Student: The target is the sulfur carrier subunit of molybdopterin synthase, from the FCB group of bacteria, a small protein that supplies sulfur for making the molybdenum cofactor. The sequence may be one domain of it.
Target: MEKTITVTVRCFSLVSDALGKSAFELDLPHGATAKLVLEKVRERMPAELNALPIRIAVNQEYILGDAELQHQDEVALIPPVSGG
The binder is an antibody Fv, a VH paired with a VL.
Starting design, VH and VL: VH: QVQLVQSGAEVKKPGASVKVSCKASGYTFTDYLMHWVRQAPGQRLEWMGWIDLDIGYTRYSQKFQDRVTITRDTSTTTAYMELSSLRSEDTAVYYCALQDLAEESGEQQIWGQGTMVTVSS VL: DIVMTQSPDSLAVSLGERATINCKSSQSLLRRGRRRNRGAWYQQKPGQPPNLLIYWASTRASGVPDRFSGSGSGTDFTLTISSLQAEDVAVYYCHQSHKNLHTFGGGTKVEIK

In silico complex, binder last:
């Protein structure tokens, strides 16, 4: 069996600005979760954004708590909507 | 303990807009989606959309996406639904309802009392 | 959007007898892994907002009597009231929230025969 999975991470607004990307692929160990993706993205973001609330959607579904990912899942990182 | 109180009935003419409010009390505003669901007299329930009360992100029914805007004001713990370009078919009771983000169920367990909106010439 | 089609539109059942309501979704509501099915059932009495009865296709909401049960997992869902009581006269709606987009069925009016 494969020991890694690949997911597509989609970034918006402040997250995309901070990373300079709107999307990228991420290789993860089998059994990786949506929260692990967020942790890895936060490692790449400026510390000033550590308190920014970010929601996770997997394949367009809002995720509560955590969710195990599968190969080719799409993980959206959704920050606060501007003007709010 | 958790309560949703909606604004009062509205009478509107075709072509106008209506903005219904839903004030929440007795809970932490940040962990819920607020839904808007309407029901015309004798008709089925129709889901209109939801807003994440913490981050302001919205999703809308395809039917209403061109005419509905859902917003919230965290300082007053109030959500709003505005429906534009009203037609007589928009005469309905409009409900707000809460979905707890901590649960995956997708259920709306807490409902407002409903707001009647009547669209007539 | 996922269309939820209920049958029958209305149902007359004697007190103490079984009522069965069916609902068909236009797409499968099956989810991968351990993710729960997002099918649900609501009860609505005149002049009141809906009340949640069943979520995750078959789990009773808190306070819902044991006579209510739900089944189904793909496209075919059933609500059963095993022994109809007078207070069960209402309109029942199936519902789905697959991928956080929501639709309701057309409703089934349940009456005492």
What does the site look like?

Tutor: It mixes greasy and charged ground. Target Pro53, Ile78 and Pro80 form an oily patch, Tyr62 and Leu64 add more surface to pack against, Arg55 is positive, and Glu61 and Asp73 are negative. In the starting design, VH covers the oily patch, Tyr62 and Arg55, while VL sets arginines against the acids. Everything here, structures and outcomes alike, is computed; no assay has measured binding. Numbering simply runs along each chain.

Student: The first edit is VH Ile55Tyr, in CDR-H2. Ile55 sits against target Pro53, Arg55, Ile78 and Pro80, and its backbone hydrogen-bonds with that of Val81. What happens?

Tutor: It ranks worse, so the starting design remains the reference. Tyr55 still meets Pro53, Arg55 and Pro80, and adds Ile54 and Pro79, but loses Ile78 and the backbone bond. VH Tyr57 also lets go of target Tyr62. Perhaps the larger, more polar ring suits this oily patch less well.

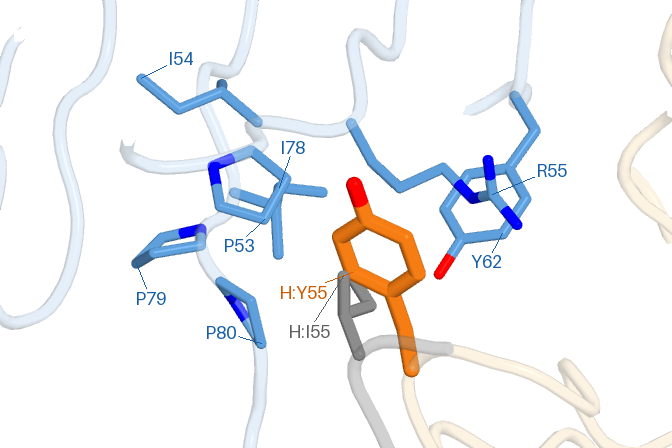
VH Ile55Tyr, with the old side chain in gray, the new one in orange and target residues including Pro53, Arg55, Ile78 and Pro80 in blue. Throughout, dashed lines are the polar contacts of just the one model drawn; the text goes by what most predictions agree on, which may be fewer bonds.

Student: Next is VL Arg38Gly, in CDR-L1, where Arg38 forms a salt bridge with target Glu61.

Tutor: It ranks about level, and the reference stands. Gly38 has no side chain to reach the target, so that salt bridge is gone. VL Arg31 also pairs with Glu61, which may be why losing one partner costs so little.

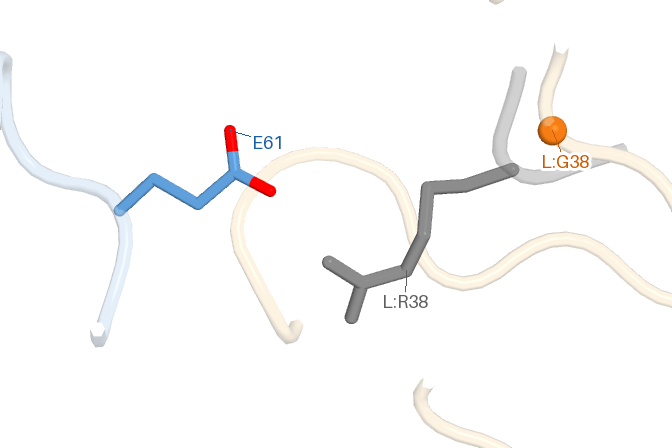
VL Arg38Gly beside target Glu61.

Student: Now two VH edits together: Asp52Asn in CDR-H2 and Ala102Asp in CDR-H3. Asp52 holds target Arg55 by a salt bridge and Tyr62 by a hydrogen bond; Ala102 just grazes Leu64.

Tutor: This design is much less likely to bind, by the model, and is dropped. The prediction settles on no dependable placement, so there are no new contacts to read. Asn52 gives up the charge that pairs with Arg55, a plausible cause, but Asp102 came along and the two can't be separated.

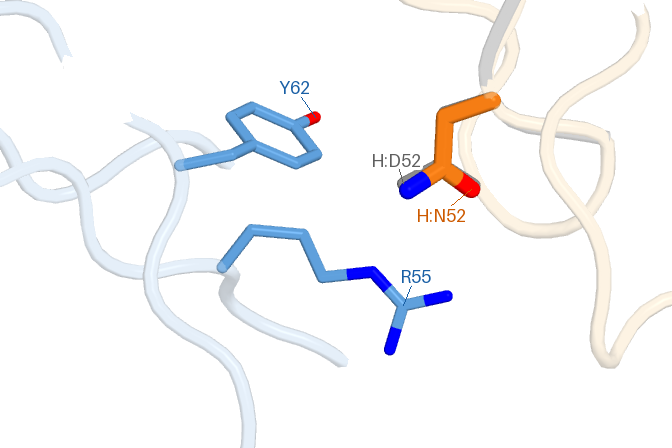
VH Asp52Asn, laid onto the earlier design's pose, near target Arg55 and Tyr62.

Student: What about VH Tyr57Phe? Tyr57, in CDR-H2, lies against target Tyr62 and Ile78.

Tutor: No real change is predicted, and the reference is kept. Phe57 covers the same two residues. The ring seems to do the work here, with little need for the hydroxyl.

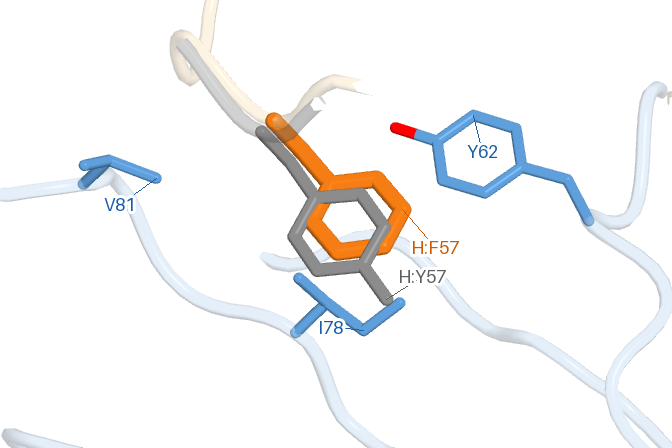
VH Tyr57Phe against target Tyr62, Ile78 and Val81.

Student: Then VH Asp54Glu, also in CDR-H2. Asp54 makes a salt bridge with target Arg55.

Tutor: This one is computed to be favorable, and it becomes the reference. Glu54 keeps the salt bridge and also rests against Pro53. It has the same charge on a longer side chain, which probably allows the extra contact.

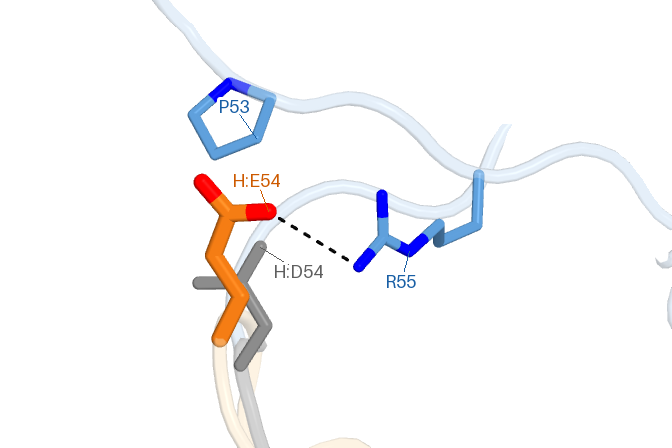
VH Asp54Glu with target Pro53 and Arg55.

Student: With Glu54 in place, the next design pairs VH Tyr57Gln with VL Arg34Leu. Tyr57 still covers target Tyr62 and Ile78, while Arg34, in CDR-L1, has no lasting contact.

Tutor: It ranks worse and is not carried forward. Gln57 only skims Tyr62, Ile78 and Val81, and Leu34 is as idle as the arginine was. The thinner cover at 57 is a reasonable suspect, though the pair was never split.

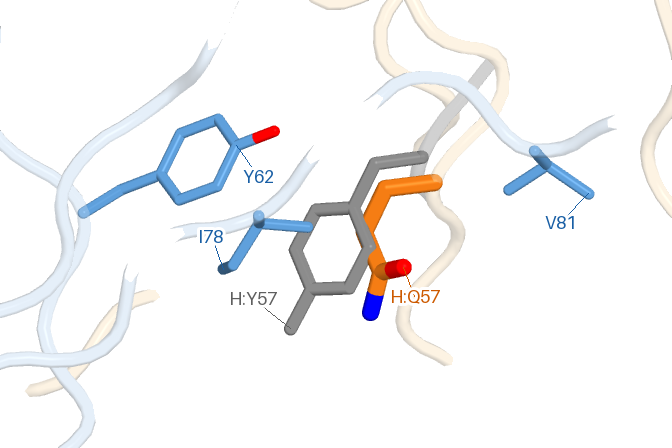
VH Tyr57Gln near target Tyr62, Ile78 and Val81.

Student: Now VH Asp52Glu with VH Ile55Val. Asp52 holds Arg55 and Tyr62 of the target, and Ile55 fills the oily patch and bonds to the backbone of Val81.

Tutor: The pair is computed to be strongly unfavorable, so the reference stays. Again no trustworthy placement emerges. Both changes are chemically mild, one lengthening an acid and the other trimming a greasy side chain, so the site may be strict about size here. Which edit matters more is unknown.

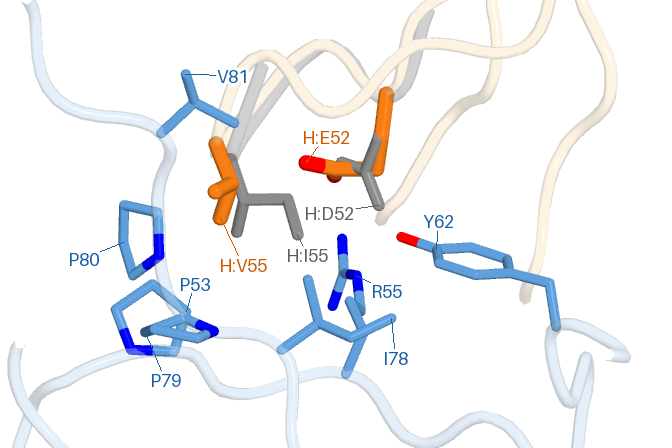
VH Ile55Val and Asp52Glu, laid onto the earlier design's pose, near target Pro53, Arg55, Tyr62 and Ile78.

Student: The next design has VH Tyr57Arg and VL Arg31His. Tyr57 covers target Tyr62 and Ile78; Arg31, in CDR-L1, forms a salt bridge with Glu61.

Tutor: It comes out roughly even, and the reference remains. Arg57 still lies over Tyr62 and Ile78 and adds a hydrogen bond to Tyr62. His31 trades the salt bridge for contact with Glu61 and a hydrogen bond to the backbone of Asn59. Arginine's long side chain may replace enough of the ring's cover.

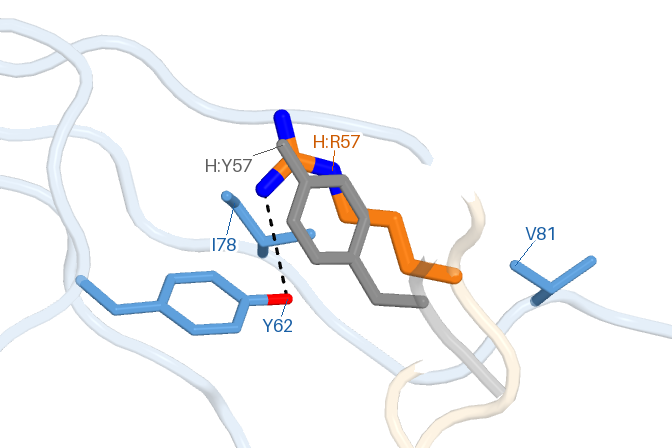
VH Tyr57Arg with target Tyr62, Ile78 and Val81.

Student: Three edits follow: VH Glu107Ser in CDR-H3, VL Gly33Asn in CDR-L1 and VL Asn100Ser in CDR-L3. Only Asn100 has steady contacts, touching target Glu61 and Tyr62 and hydrogen-bonding to Tyr62's backbone.

Tutor: The model sees no clear difference, so nothing is adopted. Ser100 keeps the backbone bond but loses the packing. Asn33 gains a hydrogen bond to the backbone of Glu68 and touches Gln70, while Ser107 stays clear of the target. Gains and losses may cancel, but the contacts don't settle it.

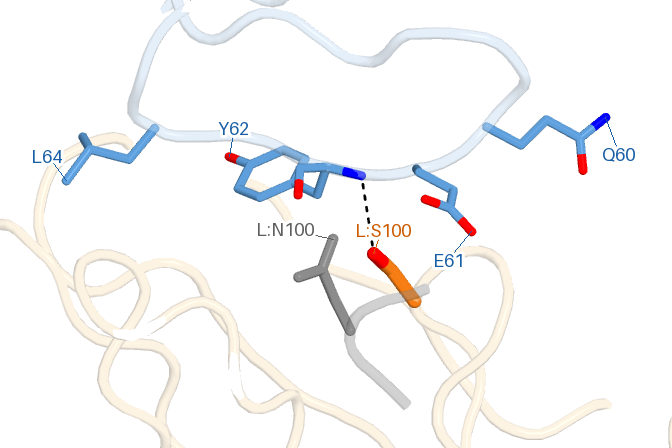
VL Asn100Ser near target Gln60, Glu61, Tyr62 and Leu64.

Student: And VL Lys99Arg, in CDR-L3? Lys99 only brushes target Glu61.

Tutor: It ranks about the same, and the reference is unchanged. Arg99 brushes Asn59, Gln60 and Glu61 just as lightly. The positive charge is kept, so a small effect is unsurprising.

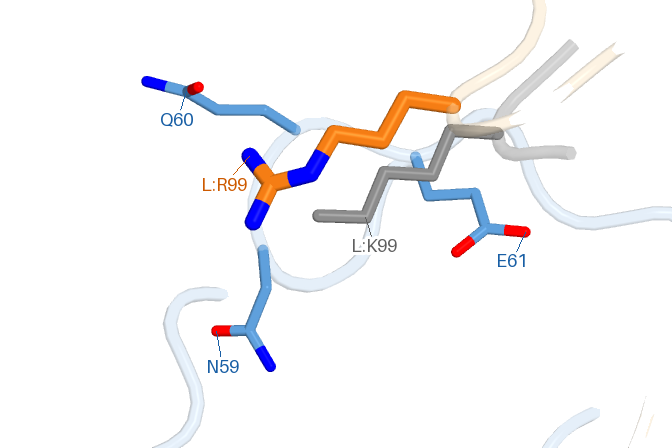
VL Lys99Arg near target Asn59, Gln60 and Glu61.

Student: Next, VL Arg31Gly and Arg32Pro together, both in CDR-L1. Arg31 bridges to target Glu61; Arg32 bridges to Asp73 and lies on Gln70.

Tutor: Surprisingly, the outcome is about equal, and the reference stays. Neither Gly31 nor Pro32 holds the target, so both salt bridges vanish. Perhaps these charged pairs add little because water competes for them.

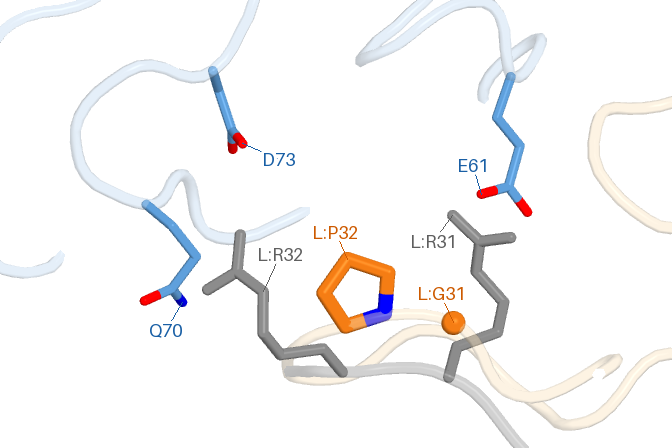
VL Arg32Pro and Arg31Gly near target Glu61, Gln70 and Asp73.

Student: Now three VH edits in CDR-H2: Glu54Asp, Ile55Thr and Arg59Glu. Glu54 pairs with target Arg55 and touches Pro53, Ile55 fills the oily patch, and Arg59 grazes Gln60.

Tutor: It ranks far worse and is rejected, with no reliable placement predicted. Asp54 was already workable in the starting design, so suspicion shifts to the more polar Thr55, the reversed charge at 59, or the combination.

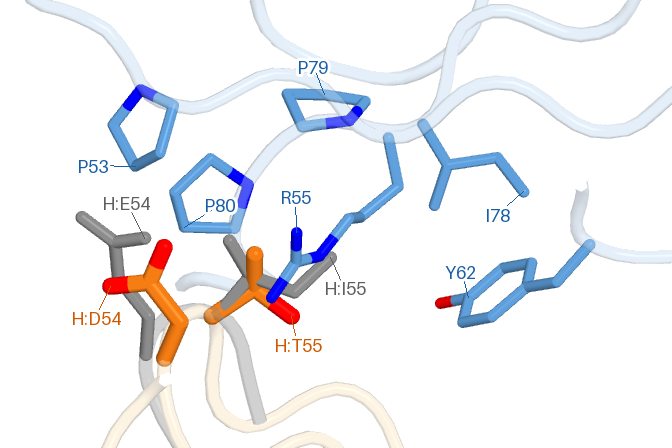
VH Ile55Thr and Glu54Asp near target Pro53, Arg55, Tyr62 and Ile78.

Student: VL Ala57Val, in CDR-L2, comes with VL Asn100Ser. Ala57 doesn't touch the target; Asn100 contacts Glu61 and Tyr62.

Tutor: The pair is more likely to bind, by the model, and becomes the reference. Ser100 keeps the hydrogen bond to Tyr62's backbone, VH Leu101 now meets Leu64, and VL Lys99 meets Gln60. VH Glu54 loses its touch on Pro53. Val57 still makes no contact, so the contacts don't fully explain the gain, and neither edit can claim it.

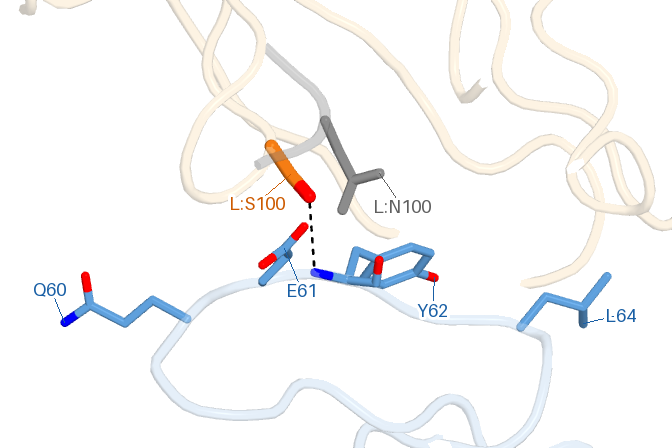
VL Asn100Ser near target Gln60, Glu61, Tyr62 and Leu64.

Student: From that reference, VH Asp31Asn, in CDR-H1. Asp31 forms a salt bridge with target Arg55.

Tutor: Little changes in the ranking, and the reference holds. Asn31 drops the salt bridge and leans on Leu64. VH Asp52 and Glu54 also pair with Arg55, so a third acid may be spare.

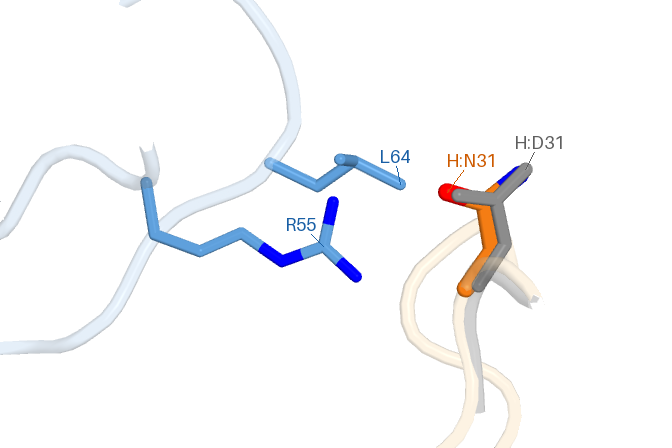
VH Asp31Asn near target Arg55 and Leu64.

Student: Next are VH Leu33Val in CDR-H1, with Asp52Asn and Ile55Leu in CDR-H2. Leu33 lies on target Tyr62, Asp52 holds Arg55 and Tyr62, and Ile55 fills the oily patch.

Tutor: This is computed to be heavily unfavorable; the reference stays, and the predicted placement can't be trusted. Losing the charge at 52 may hurt, but three edits came together, so the blame can't be assigned.

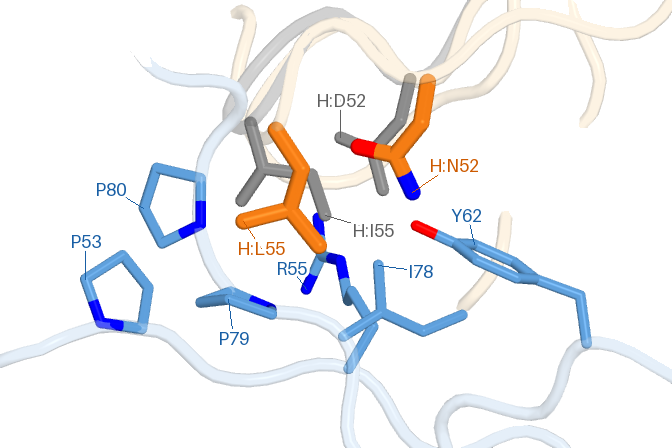
VH Ile55Leu and Asp52Asn, laid onto the earlier design's pose, near target Pro53, Arg55, Tyr62 and Ile78.

Student: Then VH Leu33Ile, VH Asp52Pro and VL Ser100Glu. The old residues all meet target Tyr62, and Asp52 also bridges to Arg55.

Tutor: It ranks far worse, and the reference is kept. Once more there is no dependable pose. Pro52 can't pair with Arg55, and Glu100 brings a negative charge close to Glu61; either could contribute.

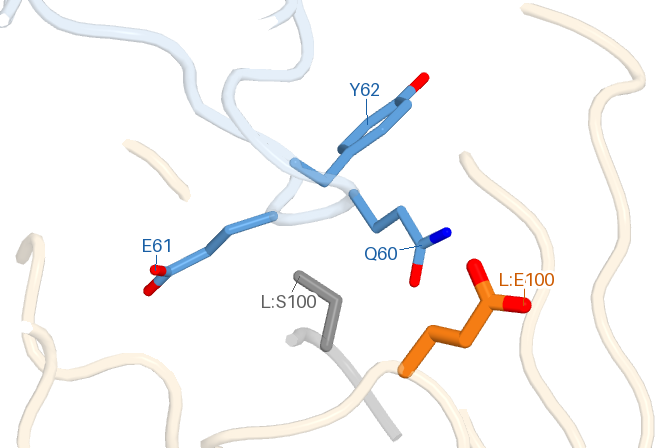
VL Ser100Glu, laid onto the earlier design's pose, near target Gln60, Glu61 and Tyr62.

Student: Now VH Ala102Val in CDR-H3, with VL Gly33Asn and Arg34Phe in CDR-L1. Ala102 grazes target Leu64, Gly33 grazes Gln70, and Arg34 touches nothing steadily.

Tutor: This design ranks better and becomes the reference. Val102 now rests on Leu64. Asn33 hydrogen-bonds to Asn59, Asp73 and the backbone of Glu68, and Phe34 lies against Glu61, Ile63 and Ala67. VH Asp31 loses its salt bridge with Arg55. Added greasy and polar contacts plausibly help, but the three edits share the credit.

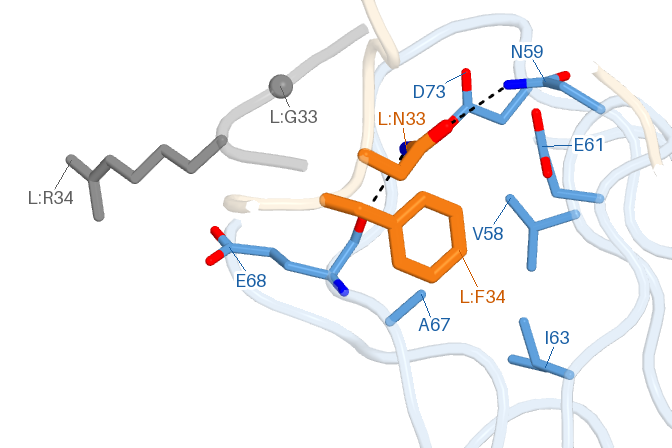
VL Gly33Asn and Arg34Phe among target Val58, Asn59, Glu61, Ile63, Ala67, Glu68 and Asp73.

Student: So where does that leave us?

Tutor: That last reference is the overall best. It ranks far better than the start, with a moderately confident predicted interface. It carries VH Asp54Glu and Ala102Val, and VL Gly33Asn, Arg34Phe, Ala57Val and Asn100Ser.
Final design, VH and VL: VH: QVQLVQSGAEVKKPGASVKVSCKASGYTFTDYLMHWVRQAPGQRLEWMGWIDLEIGYTRYSQKFQDRVTITRDTSTTTAYMELSSLRSEDTAVYYCALQDLVEESGEQQIWGQGTMVTVSS VL: DIVMTQSPDSLAVSLGERATINCKSSQSLLRRNFRRNRGAWYQQKPGQPPNLLIYWVSTRASGVPDRFSGSGSGTDFTLTISSLQAEDVAVYYCHQSHKSLHTFGGGTKVEIK

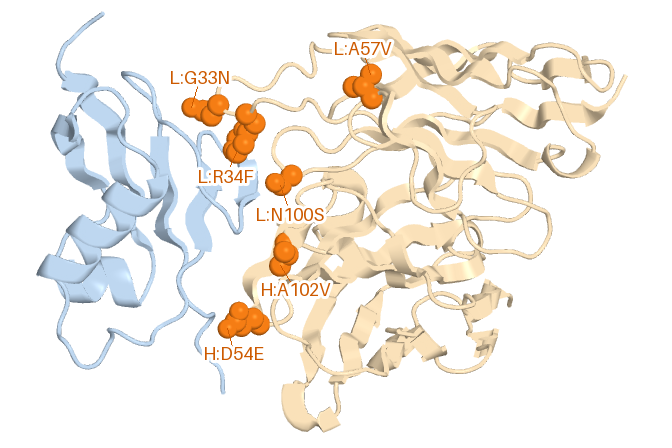
The whole final complex, with the target in pale blue, the binder in pale orange and the side chains that differ from the start as orange spheres.

Student: What does this target want from a binder?

Tutor: The predictions favor a VH-centered grip. At VH 52, keep Asp for target Arg55 and Tyr62: every design that replaced it fell far behind, though always with other edits. At VH 54, an acid is needed for Arg55, and Glu ranks better than Asp. At VH 55, keep Ile in the oily patch: Tyr alone ranks worse, and Val, Thr and Leu appear only in failed combinations. VH 57 wants a side chain that covers Tyr62 and Ile78; Tyr, Phe and Arg serve, while Gln looks poor.

On VL, Asn33 and Phe34 add polar and greasy contacts, and VH Val102 covers Leu64, though these were only favored together. A small polar residue, Asn or Ser, suits VL 100. The arginines at VL 31, 32 and 38 look replaceable, so extra charge there is no priority. Above all, avoid disturbing VH 52 and 55, and be wary of a negative charge at VL 100 or VH 102, where the evidence is suggestive but never isolated.